# Mutating a minibinder against a ricin-type beta-trefoil lectin

The target was a ricin-type beta-trefoil lectin protein from Streptomycetaceae.

Target sequence: MTRTLSRIAATSAGLLLAAGTALITAPSASAITSGQQHNVASGKCLGIYGNVSDNGQDAIQWDCNGNADQNWDYTGVGGGYYQLKNGNGKCLGIWASTGVAIQWGCNGNADQKWYIDSSGGSAQLRNGADWNKCLTISGSGNGALAVLAGCNHQSNQLWY

Starting binder: MTEEELKILHELKEKFYPKLAAAKTEEQKKAVVAELKEVLKDYPNIEVVIKDNGMPHIVEAKQ

A model of the two together, with the target as the first chain:
């Protein structure tokens, strides 16, 4: 029974107004989730160069624009790993000989599996084919490639 | 493509994709493409193509 009285609204309203000193709100911790993937170093979004649907096309950072190539869906694929599939229907993978991140038809291979290693409101994305490597932006501007690089907690490999 | 050629292709993309992205006019884009084509004289198995989206892409050259 909710007998503490829906009508304690007056007292609750007073308390809400006092608690309404929302000027001191704790910052929200951001978790990495489906949608745009923001790079901590640049604030830019993970996308695909040219927003094309071709296999093998380079993943890059770009100003966040809401296009399909910047919309990533996370799906669990076992072992704590996730598939990342963009709005073009392609999965984030790695060109093994170069370490360059690319989009490719989703195939369940280890290079298309990502472990979300979260801390402090952002995450490193560890690759299933090379655990000690993380998705890293290789520069500061639009068009900078996403590549695997050694996981080092630097802001260019942190995502939110 | 050999591993050496793929490394060169990757290095060219790292250098030129940000330059192409920063080009705000057709003339600036043409200048970056011209610079890239000059470099590509040393790498006959790599070319630059303009796709239907108007974006220059650096790709393996086909015969």
């Amino acid at each position: 029974m909710t007998r503490t009285l829906s009508r304690i609204a007056a007292t609750s309203a007073g308390l809400l107004l006092a608690a309404g000193t929302a000027l001191i709100t704790a910052p929200s911790a951001s978790a990495i989730t489906s949608g745009q993937q923001h790079n901590v170093a640049s604030g830019k979004c993970l996308g695909i160069y040219g927003n094309v649907s071709d296999n093998g096309q380079d993943a890059i950072q770009w100003d966040c624009n809401g296009n399909a190539d910047q919309n990533w869906d996370y799906t669990g694929v076992g072992g704590g790993y996730y598939q990342l599939k963009n709005g073009n229907g392609k999965c984030l993978g790695i060109w093994a000989s170069t370490g360059v991140a690319i989009q490719w038809g989703c195939n369940g291979n280890a290079d298309q599996k990502w472990y979300i290693d979260s801390s402090g409101g952002s995450a490193q994305l560890r690759n299933g084919a090379d655990w000690n490597k993380c998705l890293t932006i290789s520069g500061s501007g639009n068009g900078a490639l996403a590549v695997l690089a050694g996981c080092n907690h630097q802001s260019n490999q942190l995502w939110y | 493509m050999t591993e050496e050629e793929l490394k060169i292709l990757h290095e060219l993309k790292e250098k030129f994709y940000p330059k192409l992205a920063a080009a705000k006019t057709e003339e600036q884009k043409k200048a970056v493409v011209a610079e890239l084509k000059e470099v590509l004289k040393d790498y006959p198995n790599i070319e630059v193509v303009i796709k239907d989206n108007g974006m220059p892409h650096i790709v393996e050259a086909k015969q």

Every structure and binding outcome here came from computation, and nothing was measured.

## Round 1: K7Q

K7Q left predicted binding essentially unchanged. In the binder's first helix, K7 had only grazed target T98. The glutamine formed a hydrogen bond to the backbone of target S97, while binder K13 lost its contact with target L145. The new hydrogen bond brought no net gain, and the starting design remained the incumbent.

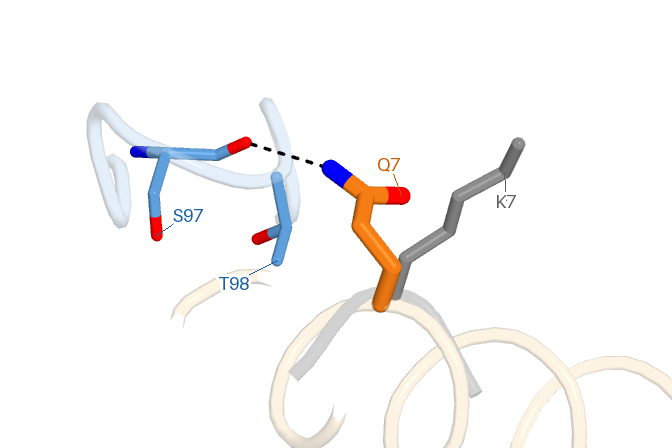
K7Q beside target S97 and T98, with the old side chain in gray, the new one in orange and target residues in blue. Only one of the repeated predictions is pictured each time, with dashes for its possible hydrogen bonds; only those that persist from model to model count as bonds in the text.

## Round 2: L6F, Y17R and N53Y

With L6F, Y17R and N53Y, the binder ranked far worse and was discarded. L6 had brushed target W95, S97 and T98, Y17 had rested against target Y49, and loop residue N53 had hydrogen-bonded to the backbone of target G50. The variant could not be placed reliably. Losing the aromatic contact or the loop's hydrogen bond may have mattered, but neither was tested alone.

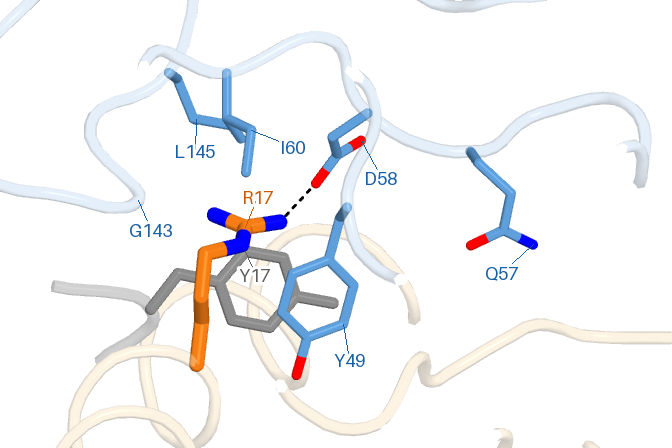
Y17R with target Y49, Q57, D58, I60, G143 and L145.

## Round 3: L6W, K7N and A21T

Predicted affinity decreased sharply with L6W, K7N and A21T, so the incumbent stayed. Binder L6 and K7 had made only glancing contacts, whereas A21, farther along the first helix, had sat against target W62 and N142. A branched threonine might have crowded that spot, although there was no trustworthy model of the complex to confirm it.

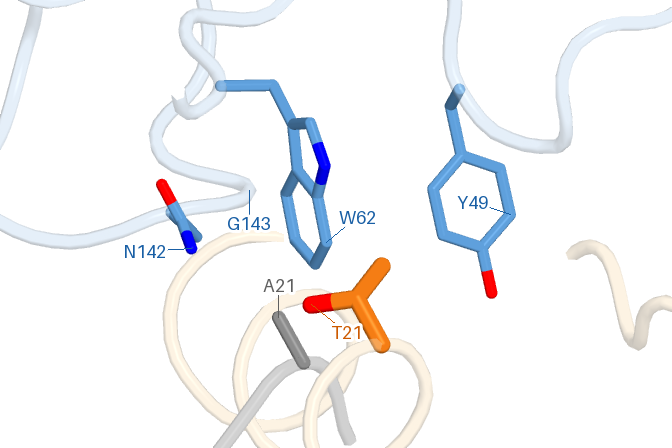
A21T near target Y49, W62, N142 and G143.

## Round 4: L6A, K7Y and A21L

The combination of L6A, K7Y and A21L was expected to be a much weaker binder and was dropped. Its position on the target was also uncertain. As in round 3, the alanine facing target W62 and N142 had been enlarged, which suggested limited room there. Both rounds also changed binder positions 6 and 7, however.

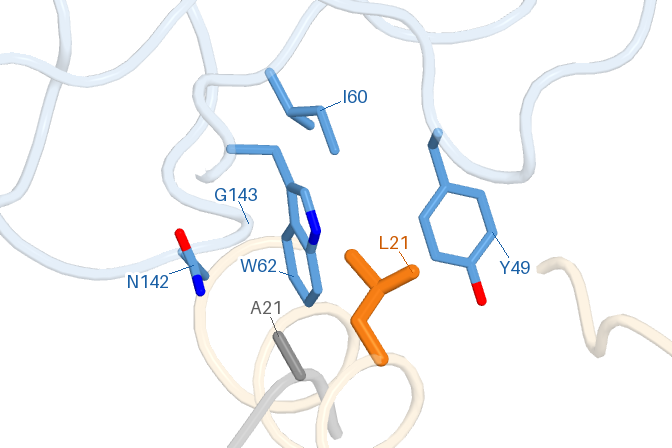
A21L near target Y49, I60, W62, N142 and G143.

## Round 5: E14R, P56R and H57A

E14R, P56R and H57A gave a design far inferior by the score, and none was kept. In the binder's second strand, the backbone of P56 had hydrogen-bonded to target Y49, with H57 leaning on the same tyrosine. Binder E14 had only skimmed target S138 and L145. No dependable binding arrangement emerged, possibly because both strand mutations disturbed the grip on that tyrosine.

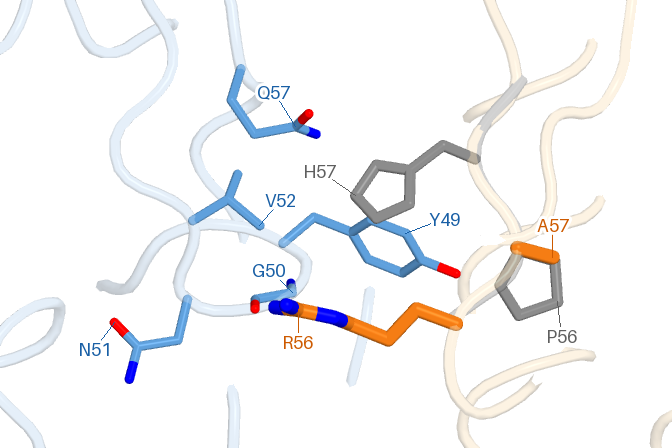
H57A and P56R overlaid on the earlier design's pose, with target Y49, G50, N51, V52 and Q57.

## Round 6: E3D, K51M and P56I

Predicted binding was much weaker after E3D, K51M and P56I, and the starting design carried on. Binder E3 had lacked a consistent partner, but K51, in the first strand, had formed a salt bridge with target D54. Methionine could not supply that charge, and isoleucine added bulk at binder position 56. With the variant's placement unresolved, either remained a possible cause.

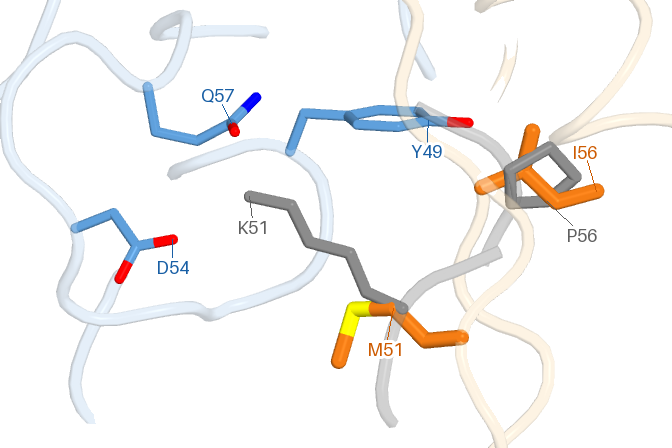
K51M and P56I superimposed on the earlier design's pose beside target Y49, D54 and Q57.

## Round 7: P56N

P56N alone ranked far worse than the incumbent and was rejected. The backbone hydrogen bond to target Y49 disappeared, and the asparagine found no lasting contact. Elsewhere, binder Y17 gained contacts with target D58, G143 and L145, while binder K13 lost target L145. The interface apparently shifted, showing how a side-chain change can undo a bond made by the backbone.

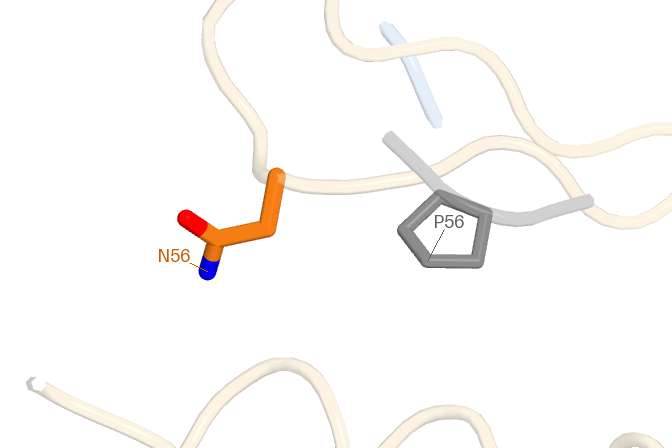
P56N with the old binder overlaid on the new pose and no target residue near enough to draw.

## Round 8: K13E, K51R and H57M

K13E, K51R and H57M caused a large decrease in predicted affinity and were set aside. Binder K13 had lain against target D58 and L145, forming a salt bridge with the aspartate. Glutamate instead put a negative charge beside it, making repulsion a likely contributor. Binder R51 preserved the salt bridge to target D54, M57 contacted target Y49 and V52, and L6 settled against target T98, but these contacts did not rescue the variant.

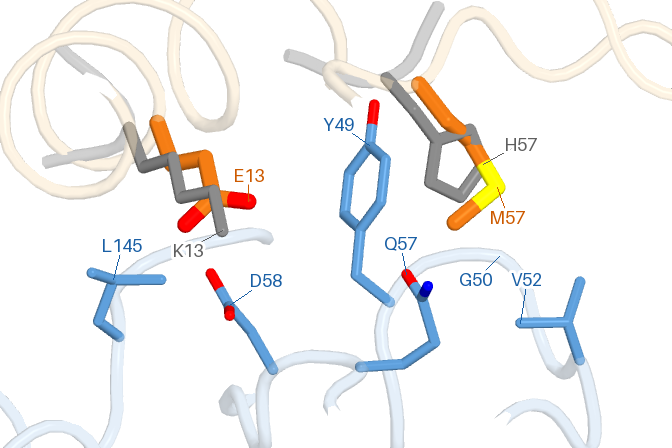
H57M and K13E with target Y49, G50, V52, Q57, D58 and L145.

## Round 9: P56A

Predicted affinity increased with P56A, which became the new incumbent. Alanine retained the backbone hydrogen bond to target Y49, and neighboring binder M55 added target W62 to its contacts with Y49 and G50. Proline restricts backbone geometry, so removing its ring may have let the strand settle more closely. The small size probably mattered too, given the result with asparagine.

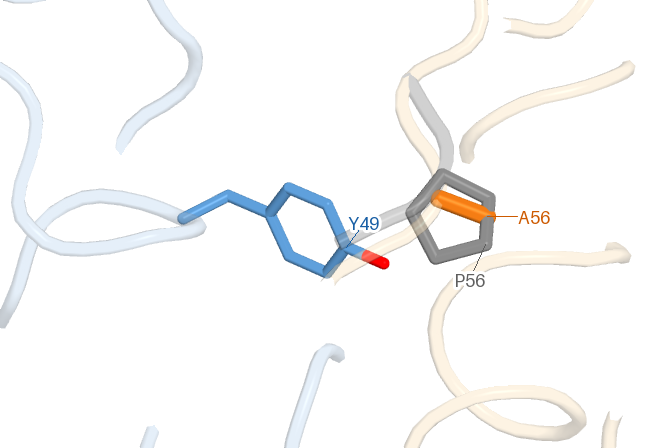
P56A next to target Y49.

## Round 10: L6W, M55F and H57Y

Adding L6W, M55F and H57Y produced a design that ranked about level with the incumbent, so they were not adopted. W6 only grazed target T98, and F55 covered the same target residues as methionine had: Y49, G50 and W62. Binder Y57 stayed against target Y49 and added a hydrogen bond to its backbone, but the salt bridge between binder K51 and target D54 was lost. The gains and losses may have cancelled.

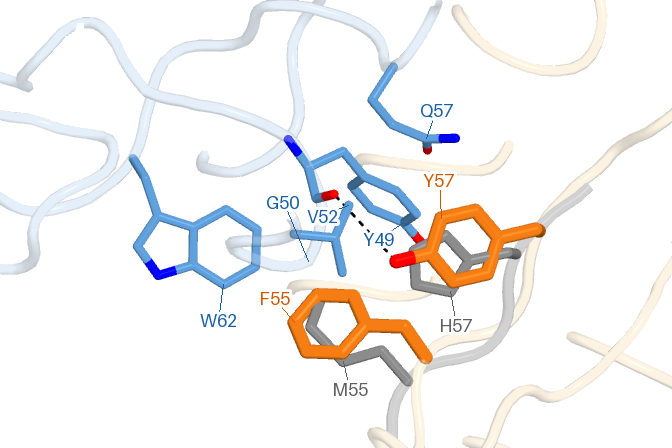
M55F and H57Y among target Y49, G50, V52, Q57 and W62.

## Round 11: L6E, K7Q and H10A

The variant with L6E, K7Q and H10A was superior by the score, and all three mutations joined P56A in the incumbent. Where L6 had merely brushed target S97 and T98, E6 hydrogen-bonded to target W95 and S97. Carboxylates accept hydrogen bonds well, and tryptophan and serine can both donate them.

Binder Q7 touched the target only lightly. A10 kept the contact with target T98 but gave up those that histidine had made with W95 and V100. The glutamate's bonds were a plausible source of the gain, though its effect was not isolated.

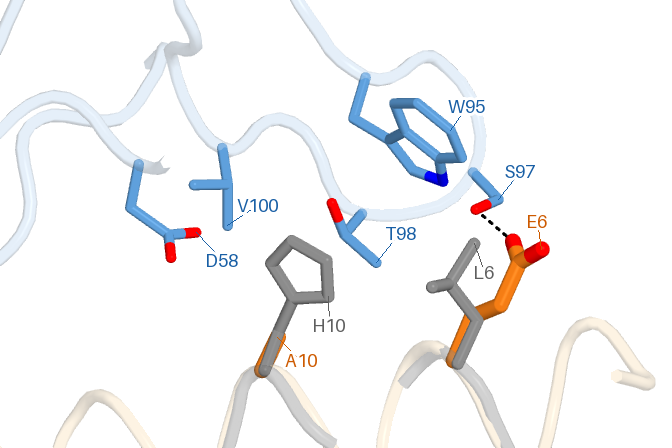
H10A and L6E with target D58, W95, S97, T98 and V100.

## Round 12: E14L, L20F and K51R

E14L, L20F and K51R made predicted binding stronger and were carried forward together. Binder L14 rested on target L145, a hydrophobic pairing where glutamate had hardly made contact. R51 maintained the salt bridge to target D54 and also reached target V52, as suited its longer side chain and flat charged tip. F20, like the leucine before it, only skimmed target Y49.

Meanwhile, binder Q7 gained a hydrogen bond to the backbone of target S97 and closer contact with T98. Several of these changes could have contributed.

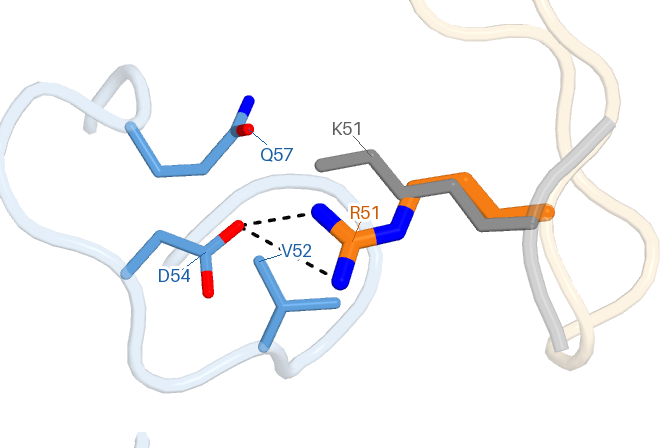
K51R alongside target V52, D54 and Q57.

## Round 13: E6L, K13L and A56I

With E6L, K13L and A56I, the design was expected to be a far weaker binder, and the round 12 incumbent stood. The leucines removed the groups that had hydrogen-bonded to target W95 and S97 and paired with target D58. Isoleucine enlarged the residue whose backbone had held target Y49. No reliable complex was predicted, and the three effects could not be separated.

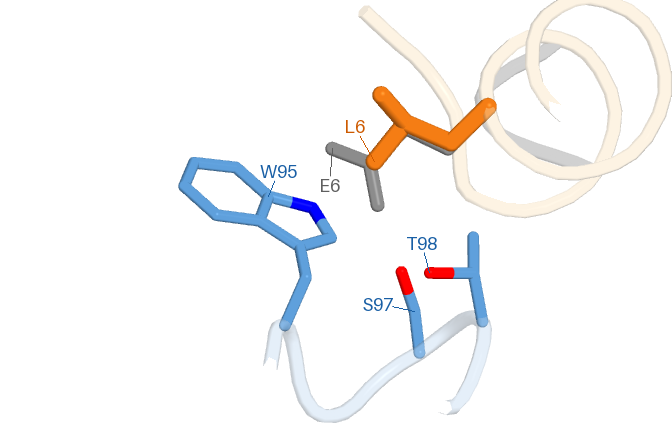
E6L overlaid on the earlier design's pose near target W95, S97 and T98.

## Round 14: E6Y, A10F and H57N

E6Y, A10F and H57N ranked much worse and were not retained. Y6 lay against target S97 and T98 without the glutamate's hydrogen bonds, and F10 contacted target V100, L145 and V147 in place of T98. In the incumbent, binder H57 had touched target Y49 and V52 and hydrogen-bonded to target Q57, and asparagine kept only that bond.

Binder Y17 gained a hydrogen bond to target D58, but binder E3 and Q7 lost their hold on the target's S97 and T98 loop. The larger rings may have displaced the start of the helix.

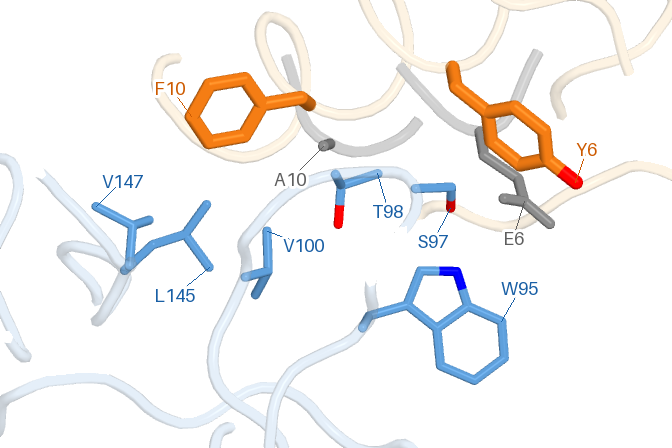
A10F and E6Y with target W95, S97, T98, V100, L145 and V147.

## Round 15: H57Y

On its own, H57Y made no appreciable difference to predicted affinity, so histidine stayed. Tyrosine kept the packing against target Y49 and hydrogen-bonded to its backbone, while giving up the contact with target V52 and the bond to target Q57. One polar ring seemed able to substitute for another.

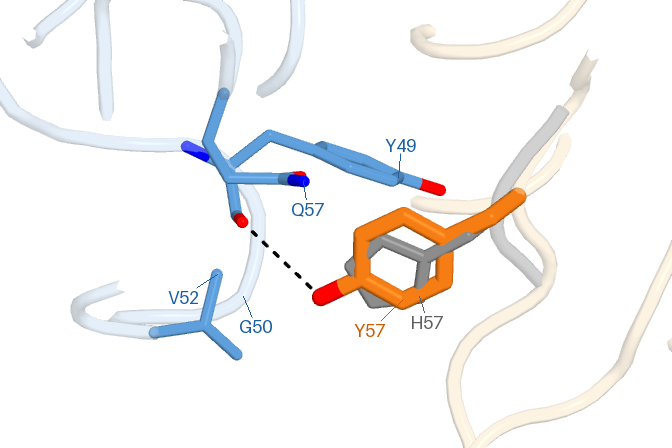
H57Y beside target Y49, G50, V52 and Q57.

## Round 16: H57L

H57L was far inferior by the score and left the incumbent in place. Leucine scarcely reached target Y49, and its side chain could not hydrogen-bond to target Q57. The losses spread: binder R51 parted from target V52 and D54, and binder Q7 from target T98. Taken with round 15, this suggested that a flat ring with a polar group helped seat the surrounding interface.

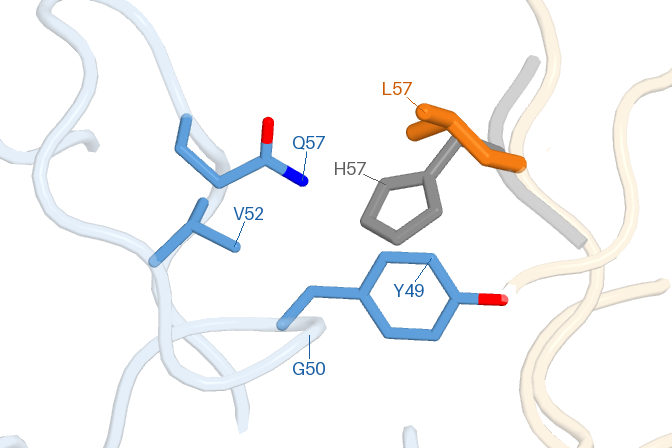
H57L beside target Y49, G50, V52 and Q57.

## Round 17: Y17W, P18N and A56Y

Predicted binding became far weaker with Y17W, P18N and A56Y, which were all discarded. Binder Y17 and A56 had both engaged target Y49, and P18 had rested on target G143. The variant had no well-defined position on the target. A bulky residue at binder position 56 fitted the earlier pattern, but the helix mutations could also have been responsible.

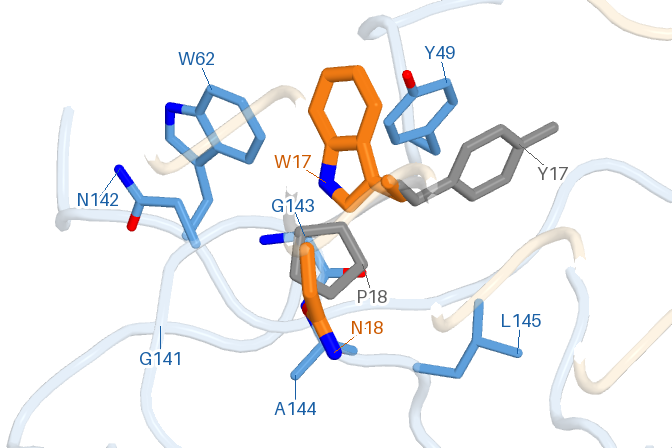
Y17W and P18N superimposed on the earlier design's pose, with target Y49, W62 and G141 through L145.

## Round 18: E3N, P18N and N53L

E3N, P18N and N53L decreased predicted affinity greatly, and the incumbent was unchanged. E3 had contacted target S97, P18 had met target G143, and N53 had hydrogen-bonded to the backbone of target G50. A leucine side chain could not reproduce that bond. Still, the modelled complex was too uncertain to show which loss mattered.

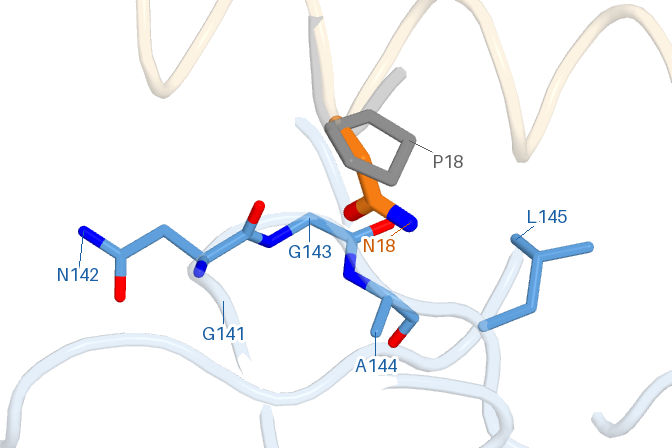
P18N overlaid on the earlier design's pose near target G141 through L145.

## Round 19: L14E, R51K and H57V

The design carrying L14E, R51K and H57V ranked far worse and was rejected. The first two mutations reversed part of round 12: E14 contacted target S138 instead of L145, and K51 kept the salt bridge to target D54 but lost V52. Binder V57 still touched target Y49 but lacked the histidine's contacts with target V52 and Q57. Binder Y17 gained a contact with target D58, apparently too little to offset those losses.

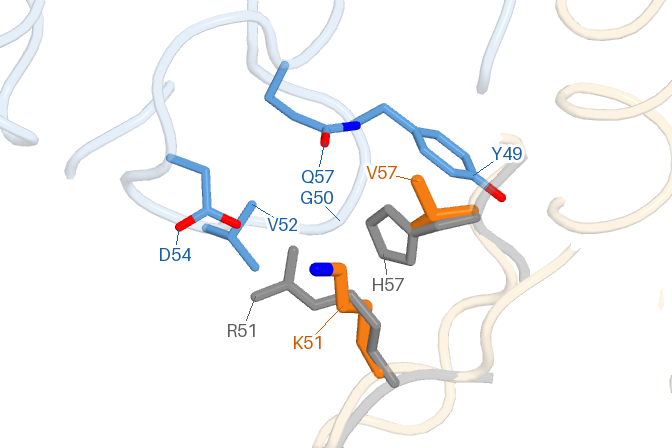
H57V and R51K with target Y49, G50, V52, D54 and Q57.

## The resulting design

The best design was the round 12 incumbent, which ranked far better than the start and had a confidently predicted interface. It carried L6E, K7Q, H10A, E14L, L20F, K51R and P56A.

Final binder: MTEEEEQILAELKLKFYPKFAAAKTEEQKKAVVAELKEVLKDYPNIEVVIRDNGMAHIVEAKQ

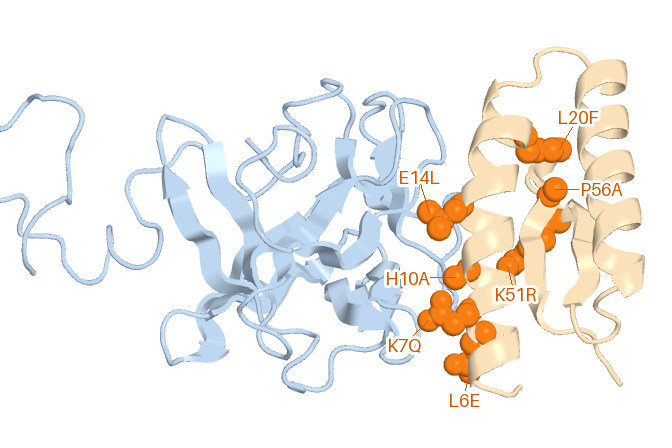
The whole final complex, with the target in pale blue, the binder in pale orange and side chains that differ from the start as orange spheres.

## What the predictions favored against this target

Around target Y49, the predictions favored a closely seated second strand, and single mutations gave the clearest evidence there. Binder position 56 did best as a small alanine that preserved the backbone hydrogen bond. Position 57 suited a polar ring, either histidine or tyrosine. At position 55, methionine covered target Y49, G50 and W62, and phenylalanine appeared to be tolerated.

The other preferences were less certain because they rested mostly on combined mutations. The better designs placed positive charges opposite the target's aspartates, with binder K13 at D58 and binder R51 at D54. They met target W95, S97 and T98 with hydrogen-bonding E6 and Q7 and a small A10, and target L145 with hydrophobic L14. They also retained binder Y17 on target Y49, P18 on G143, A21 against W62 and N142, and N53 bonded to the G50 backbone.

The predictions argued against asparagine or bulky residues at binder position 56, aliphatic residues at 57, a negative charge at 13 and, more tentatively, larger side chains at 21. Added contacts alone were not enough: predicted binding improved in designs that gained them while keeping the strand's backbone bond and the salt bridges intact.